Biochemist: The target is a Mor transcription activator domain-containing protein from Lysobacter.

Target sequence: MSNSRDLDKTEALRAELVQAIVEDLGATESIALPFANVIVDYLQREYPGERLYIPKPGRQYDVSQMEVELRNGADASRVAGRHGITVRHLRRLLPGGLPKGGAEAA

Starting minibinder: GPALTKRQRRLRRRLLALAGRVLARFASPRQVARYVRMLRRLLSQPEFWNTFKRVAREAAKKDPGAERFFAMLASDQ

A model of the two together, with the target as the first chain:
């Protein structure tokens, strides 16, 4: 069974394919979703356990989303992991550092 | 085996192009090239298109936009 990070990336890929099929091919979501599902399922069947790689350096980080997650009580190392960075990198991205009341115990 | 229609070949081309663009956000260029080759093999199978037409026909019963897309796909123009 894939770990949760792989599942999150798989769902992101599925969503991006749906949007691209709708926009580029003029399909509705009801048509685009089966296309996206078949593509994703085929890739997973032919390469089980293959890790999707999110490109690094030059990527725009969604710092506002990171801050919202931390403000809502999410653990800093979990937020960093979800966004594909280290906790040290996460600290560098936040102008005031990690918010007070976050899950610093982790 | 059975040949794809002209519309199916055109849609295959467009699907491969957009899939390559989307996959580039999730994989290295080498992985993208490999995945696109695999997808080309899938989209070259008439069985895929027969299955998709069945799914699209069922969707069109509930969604007029899906019907227009299915009609476009069935057209050989």
């Amino acid at each position: 069974m894939s770990n949760s990070r792989d599942l999150d990336k798989t769902e992101a890929l599925r969503a991006e394919l749906v949007q691209a099929i709708v926009e580029d091919l003029g399909a509705t979501e009801s048509i685009a979703l089966p296309f996206a599902n078949v593509i994703v399922d085929y890739l997973q069947r032919e390469y089980p356990g293959e890790r999707l790689y999110i490109p690094k350096p030059g990527r725009q980080y969604d710092v506002s989303q990171m801050e919202v997650e931390l403000r809502n009580g999410a653990d800093a190392s979990r937020v960093a992991g979800r966004h594909g960075i280290t906790v040290r990198h996460l600290r560098r991205l936040l102008p005031g550092g990690l918010p007070k009341g976050g899950a610093e115990a982790a | 085996g059975p040949a794809l229609t002209k519309r199916q070949r055109r849609l295959r081309r467009r699907l491969l192009a957009l899939a390559g663009r989307v996959l580039a956000r999730f994989a290295s260029p080498r992985q993208v090239a490999r995945y696109v080759r695999m997808l080309r093999r899938l989209l070259s199978q008439p069985e895929f298109w027969n299955t998709f037409k069945r799914v699209a026909r069922e969707a069109a019963k509930k969604d007029p936009g899906a019907e227009r897309f299915f009609a476009m796909l069935a057209s050989d123009q």

Structural biologist: All structures and binding effects here come from computational prediction, with no laboratory measurement.

Biochemist: If we make D63->Y in the binder, do we lose predicted affinity?

Structural biologist: Yes, it falls sharply. The binder's D63 sits in a loop and hydrogen-bonds to target T28 and S30. With tyrosine, the complex has no reliable modelled arrangement, so I can only infer that a bulky ring suits this small polar site poorly. The starting design remains the parent sequence, the best so far, on which the next edit is made.

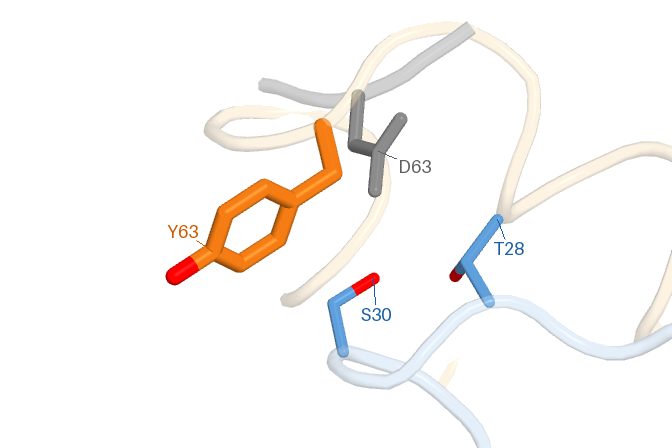
D63->Y overlaid on the earlier pose near target T28 and S30, with the old side chain gray, the new one orange and target residues blue. Each close-up shows one of several predicted models, with close polar atoms joined by dashes; the text goes by what most predictions agree on, which may be fewer bonds.

Biochemist: Could you say whether F52->M is a favourable edit for binding?

Structural biologist: Yes, highly favourable in the prediction. In the binder's third helix, F52 lies against target I31 and F35, while methionine keeps only F35. A flexible chain may settle into this hydrophobic patch more easily than a rigid ring, though the contacts alone don't explain the gain. M52 joins the parent sequence.

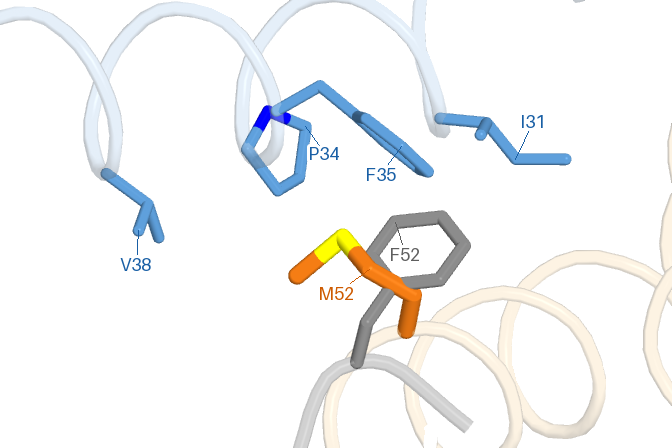
F52->M with target I31, P34, F35 and V38.

Biochemist: Does A66->N bring stronger predicted binding than the parent sequence has?

Structural biologist: No, the two are about level. A66, in the binder's fourth helix, rests on target I31. Asparagine keeps that contact and hydrogen-bonds to target T28 and S30, but the binder's D63 loses its bonds to those same residues. It looks like an even exchange of partners, and A66 stays.

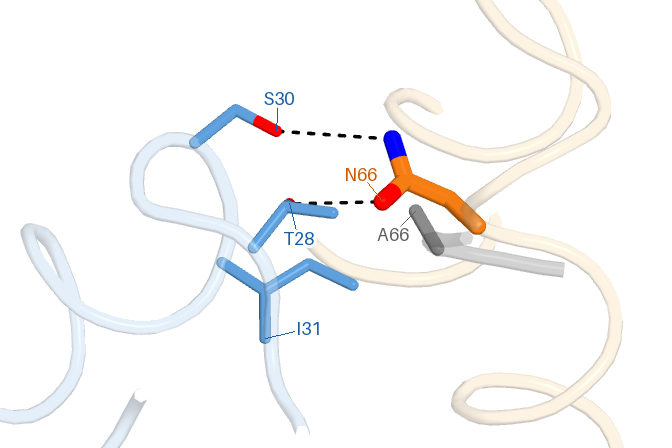
A66->N with target T28, S30 and I31.

Biochemist: Do we lose affinity with A19->E?

Structural biologist: Yes, predicted affinity falls. A19, in the binder's first helix, only grazes target L17, whereas glutamate reaches target I39. Binder Y35 and M52 also gain contacts, with target E50 and V38 respectively. The likely cost is putting a charge against a hydrophobic surface, so we keep alanine.

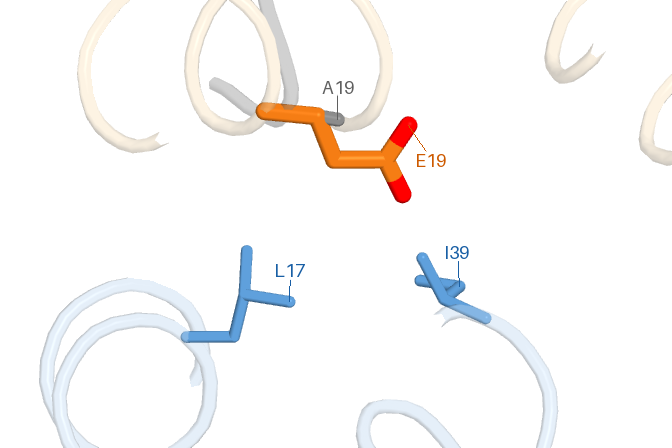
A19->E with target L17 and I39.

Biochemist: Is A71->R a favourable edit?

Structural biologist: It is predicted to be neutral. Neither alanine nor arginine makes lasting contact with the target from this spot in the fourth helix, which probably explains the indifference. The parent sequence is unchanged.

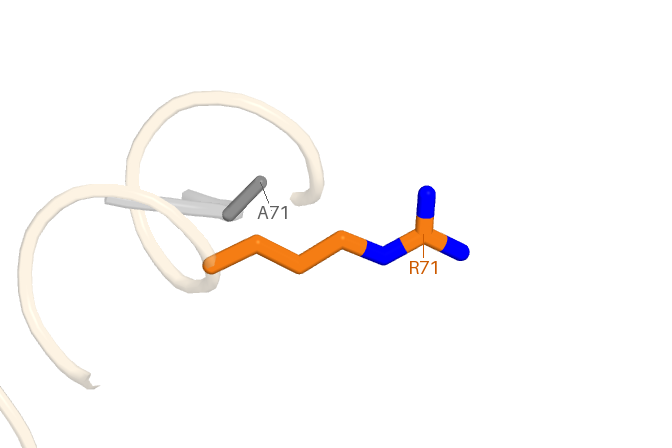
A71->R, with no target residue near enough to draw.

Biochemist: Does R34->D make binding stronger?

Structural biologist: No, modelled binding stays about the same. R34, in the binder's second helix, leans on target Y47 and hydrogen-bonds to it. The short, acidic aspartate makes no consistent contact, so that interaction seems dispensable. With nothing gained, R34 stays.

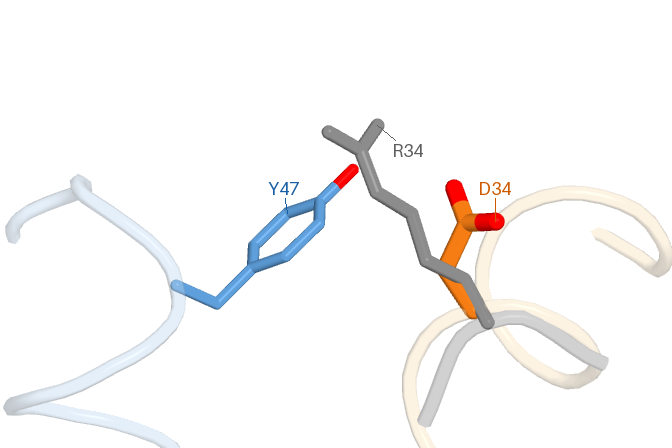
R34->D with target Y47.

Biochemist: If we make Y35->R next door, does affinity drop?

Structural biologist: No, predicted affinity holds. The binder's Y35 packs against target L43, Y47 and L52 and hydrogen-bonds to target E50. Arginine keeps L43 and forms a salt bridge with E50. The charge pairing may offset the lost ring packing, but it brings no advantage and isn't adopted.

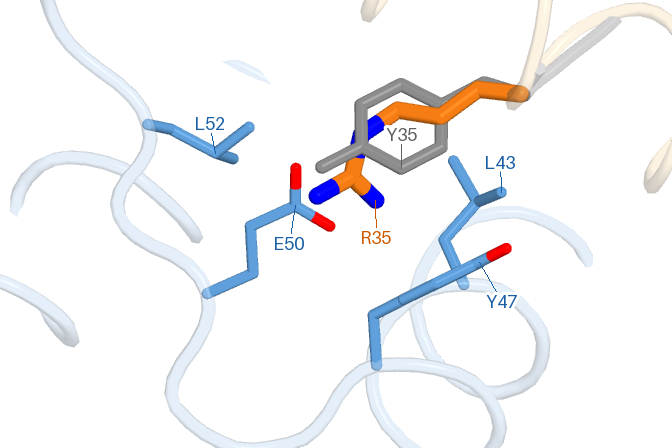
Y35->R with target L43, Y47, E50 and L52.

Biochemist: Back in the loop, would you call D63->L favourable?

Structural biologist: No, the prediction is unfavourable. Leucine cannot form aspartate's hydrogen bonds to target T28 and S30, and merely brushes S30. Binder R34 also slips off target Y47. Taken with the tyrosine result, this suggests the site prefers a compact hydrogen-bonding partner to a larger, greasier one. D63 stays.

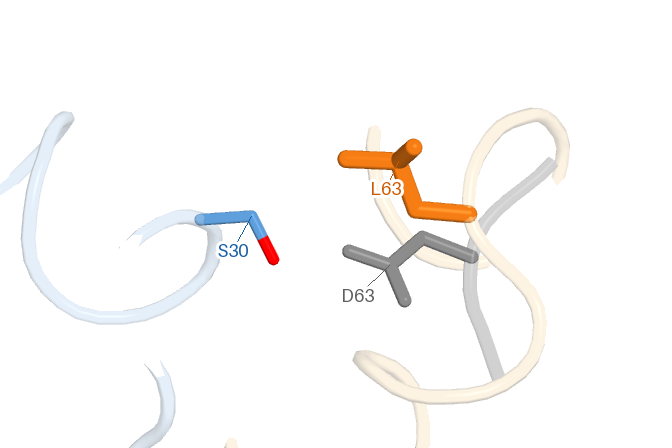
D63->L near target S30, with the old binder overlaid on the new pose.

Biochemist: Does F48->N bind more strongly than the parent sequence?

Structural biologist: No, computed binding weakens. F48, in the binder's third helix, covers target F35 and V38, and asparagine holds on to neither. The binder's second helix also loses contacts with target Y42 and L43, while binder F26 and Y35 pick up target P55 and E50. Those additions apparently cannot replace a large nonpolar side chain on this patch, so F48 is retained.

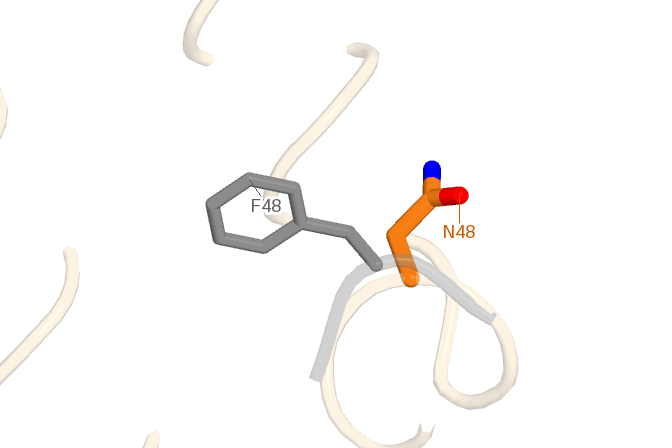
F48->N, with the old binder overlaid on the new pose and no target residue near enough to draw.

Biochemist: Would Q31->L cost us affinity?

Structural biologist: No, affinity is expected to hold. Q31, in the binder's second helix, hydrogen-bonds to target E50, while leucine just skims target Y47 and E50. That bond seems to be worth little, perhaps because water can satisfy the same groups. We stay with Q31.

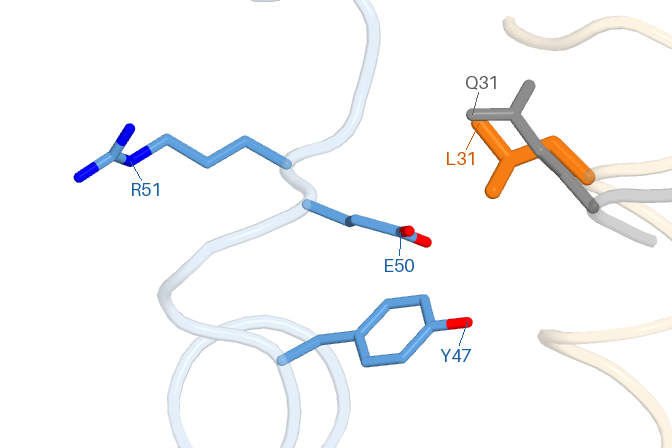
Q31->L with target Y47, E50 and R51.

Biochemist: Could you say whether R25->K is favourable?

Structural biologist: It comes out neutral in the prediction. From the binder's first helix, lysine makes the same salt bridge to target E16 as arginine does, as befits a similar side chain. Binder M52 adds a contact with target V38, to no evident benefit. R25 stays.

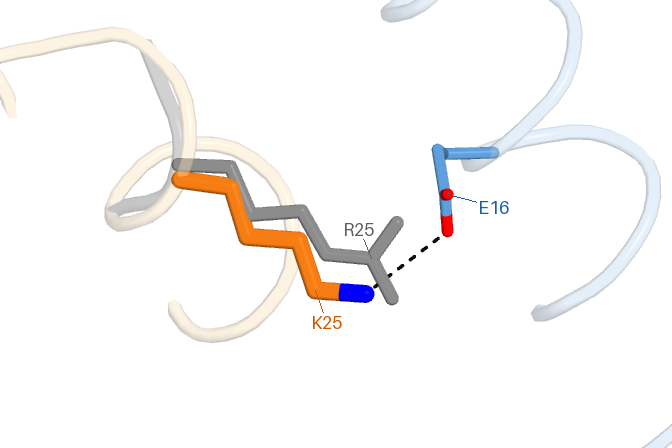
R25->K near target E16, with the old binder overlaid on the new pose.

Biochemist: Does L15->F strengthen binding?

Structural biologist: No, it is predicted to weaken it. In the binder's first helix, leucine and phenylalanine both nestle against target I21, L25 and F35, so the contacts don't account for the loss. The larger, stiffer ring may crowd a space that leucine already fills. We keep L15.

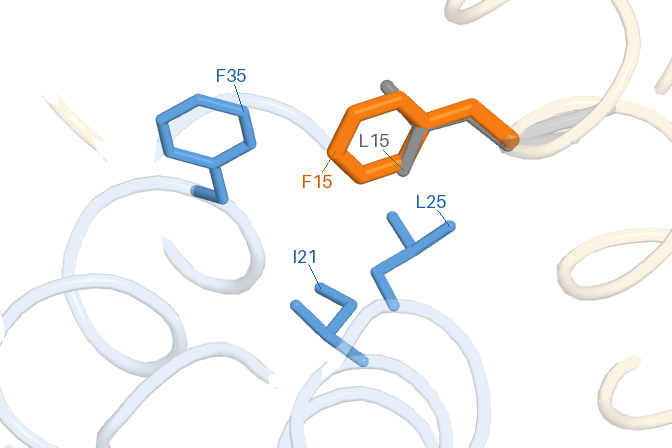
L15->F near target I21, L25 and F35, with the old binder overlaid on the new pose.

Biochemist: If we make M38->A, do we lose affinity?

Structural biologist: No, we gain predicted affinity. M38, in the binder's second helix, presses on target Y42, L43, E46 and Y47. Alanine keeps only the packing with Y47, along with a backbone hydrogen bond to Y42, and binder Y35 now lies against target E50. Removing bulk may let this helix seat more comfortably. A38 joins M52 in the parent sequence.

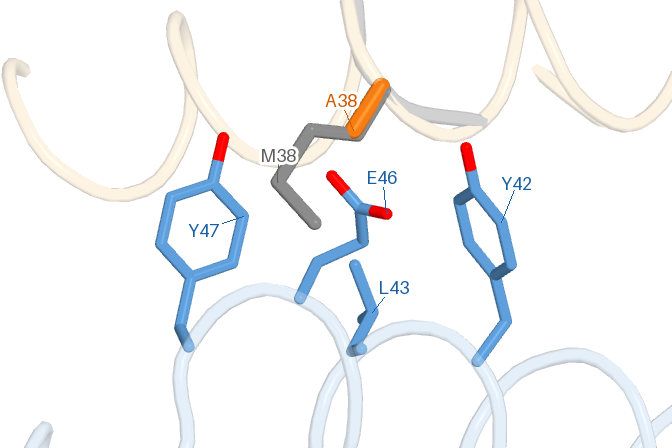
M38->A with target Y42, L43, E46 and Y47.

Biochemist: Is L11->Y favourable for binding?

Structural biologist: It is computed to neither help nor harm. Both side chains rest on target L25 from the binder's first helix. Tyrosine finds no further partner, so its ring probably just does leucine's job. L11 stays.

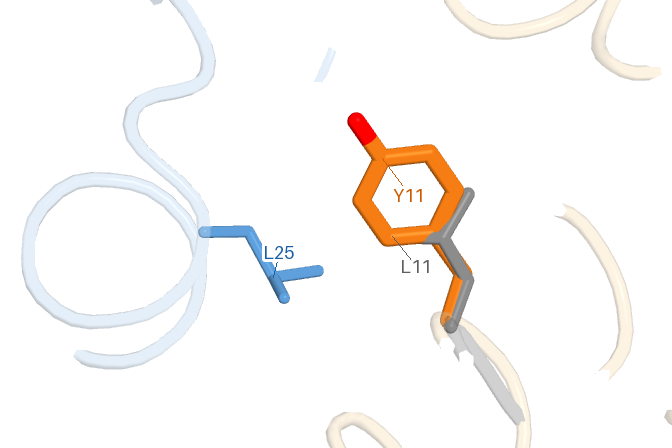
L11->Y with target L25.

Biochemist: Does L43->F in the binder give stronger binding than the parent sequence?

Structural biologist: No, predicted binding roughly matches it. This second-helix leucine has no regular contact with the target. Phenylalanine reaches target I39, but binder L15 loses target I21 and binder W49 loses target F35. The gain and losses plausibly cancel, and the edit is set aside.

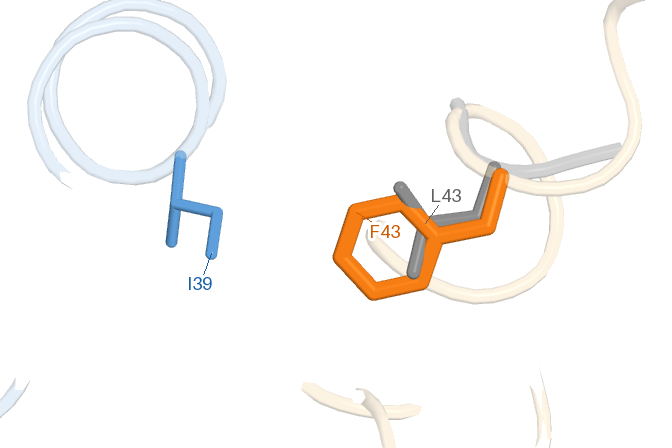
Binder L43->F with target I39.

Biochemist: If we make A66->N now that A38 is in place, do we lose affinity?

Structural biologist: No, predicted affinity is again about the same. Asparagine keeps alanine's contact with target I31 and once more takes over the hydrogen bonds to target T28 and S30 from binder D63. Binder L42, M52 and A59 add packing with target V38, P34 and I31 respectively, without a clear payoff. The two hydroxyls seem content with either partner, and A66 stays.

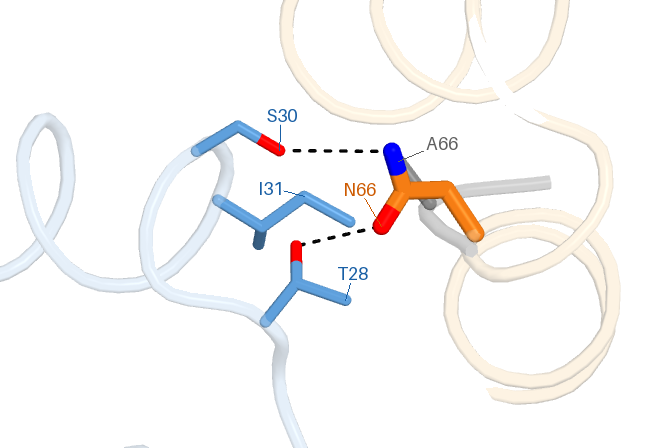
A66->N with target T28, S30 and I31.

Biochemist: Would R25->E be a favourable edit?

Structural biologist: It is neutral, as modelled. Glutamate replaces the salt bridge to target E16 with two negative charges close together, but also hydrogen-bonds to target H89. That bond may compensate, or the salt bridge may matter little, since arginine, lysine and glutamate all fare alike. R25 is retained.

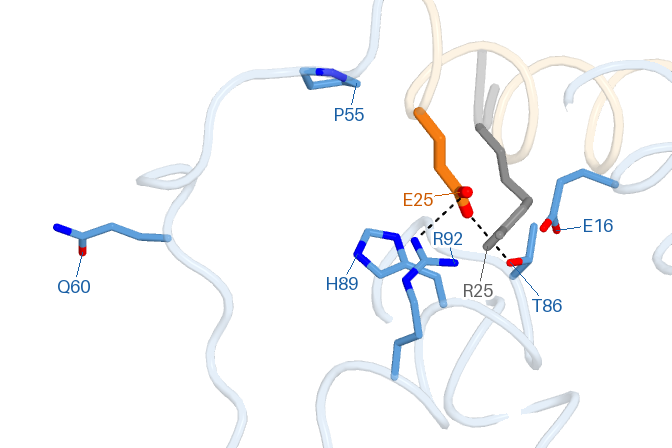
R25->E with target E16, P55, Q60, T86, H89 and R92.

Biochemist: Which design is best overall?

Structural biologist: The one carrying F52->M + M38->A. It is predicted to bind far better than the starting design, with a confidently modelled interface.

Final minibinder: GPALTKRQRRLRRRLLALAGRVLARFASPRQVARYVRALRRLLSQPEFWNTMKRVAREAAKKDPGAERFFAMLASDQ

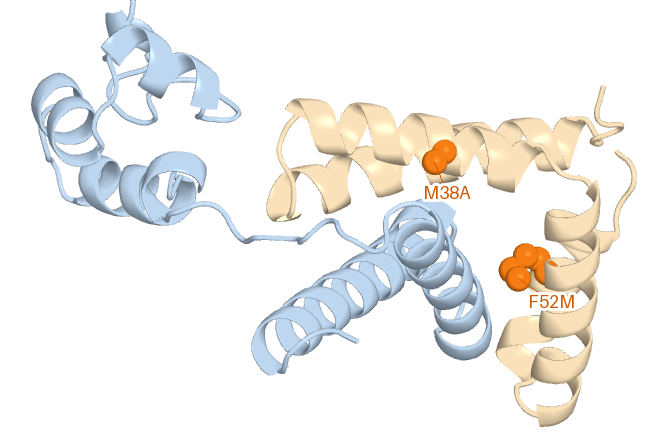
The whole final complex, with the target pale blue, the binder pale orange and the side chains that differ from the start as orange spheres.

Biochemist: So what does this target want from a binder?

Structural biologist: The predictions favour well-fitted nonpolar side chains along its hydrophobic helices. Binder L15 meets target I21, L25 and F35, while binder F48 and M52 cover target F35 and V38. Leucine is preferred to phenylalanine at 15, methionine to phenylalanine at 52, and phenylalanine to asparagine at 48. Binder L18, V22, L23, F26, L39, L42, W49 and F69 extend the packing, though no step tests them.

The predictions also favour small residues at binder positions 19 and 38, and a compact polar partner for target T28 and S30, supplied by binder D63. Binder positions 25, 31, 34 and 35 tolerate changes to their hydrogen bonds or salt bridges, and positions 11, 43, 66 and 71 accept the substitutions tried without benefit.

They argue against a negative charge at binder position 19, leucine or tyrosine at 63, and adding bulk simply to touch more of the target. Both retained edits make a side chain smaller, which suggests that fit matters more here than size.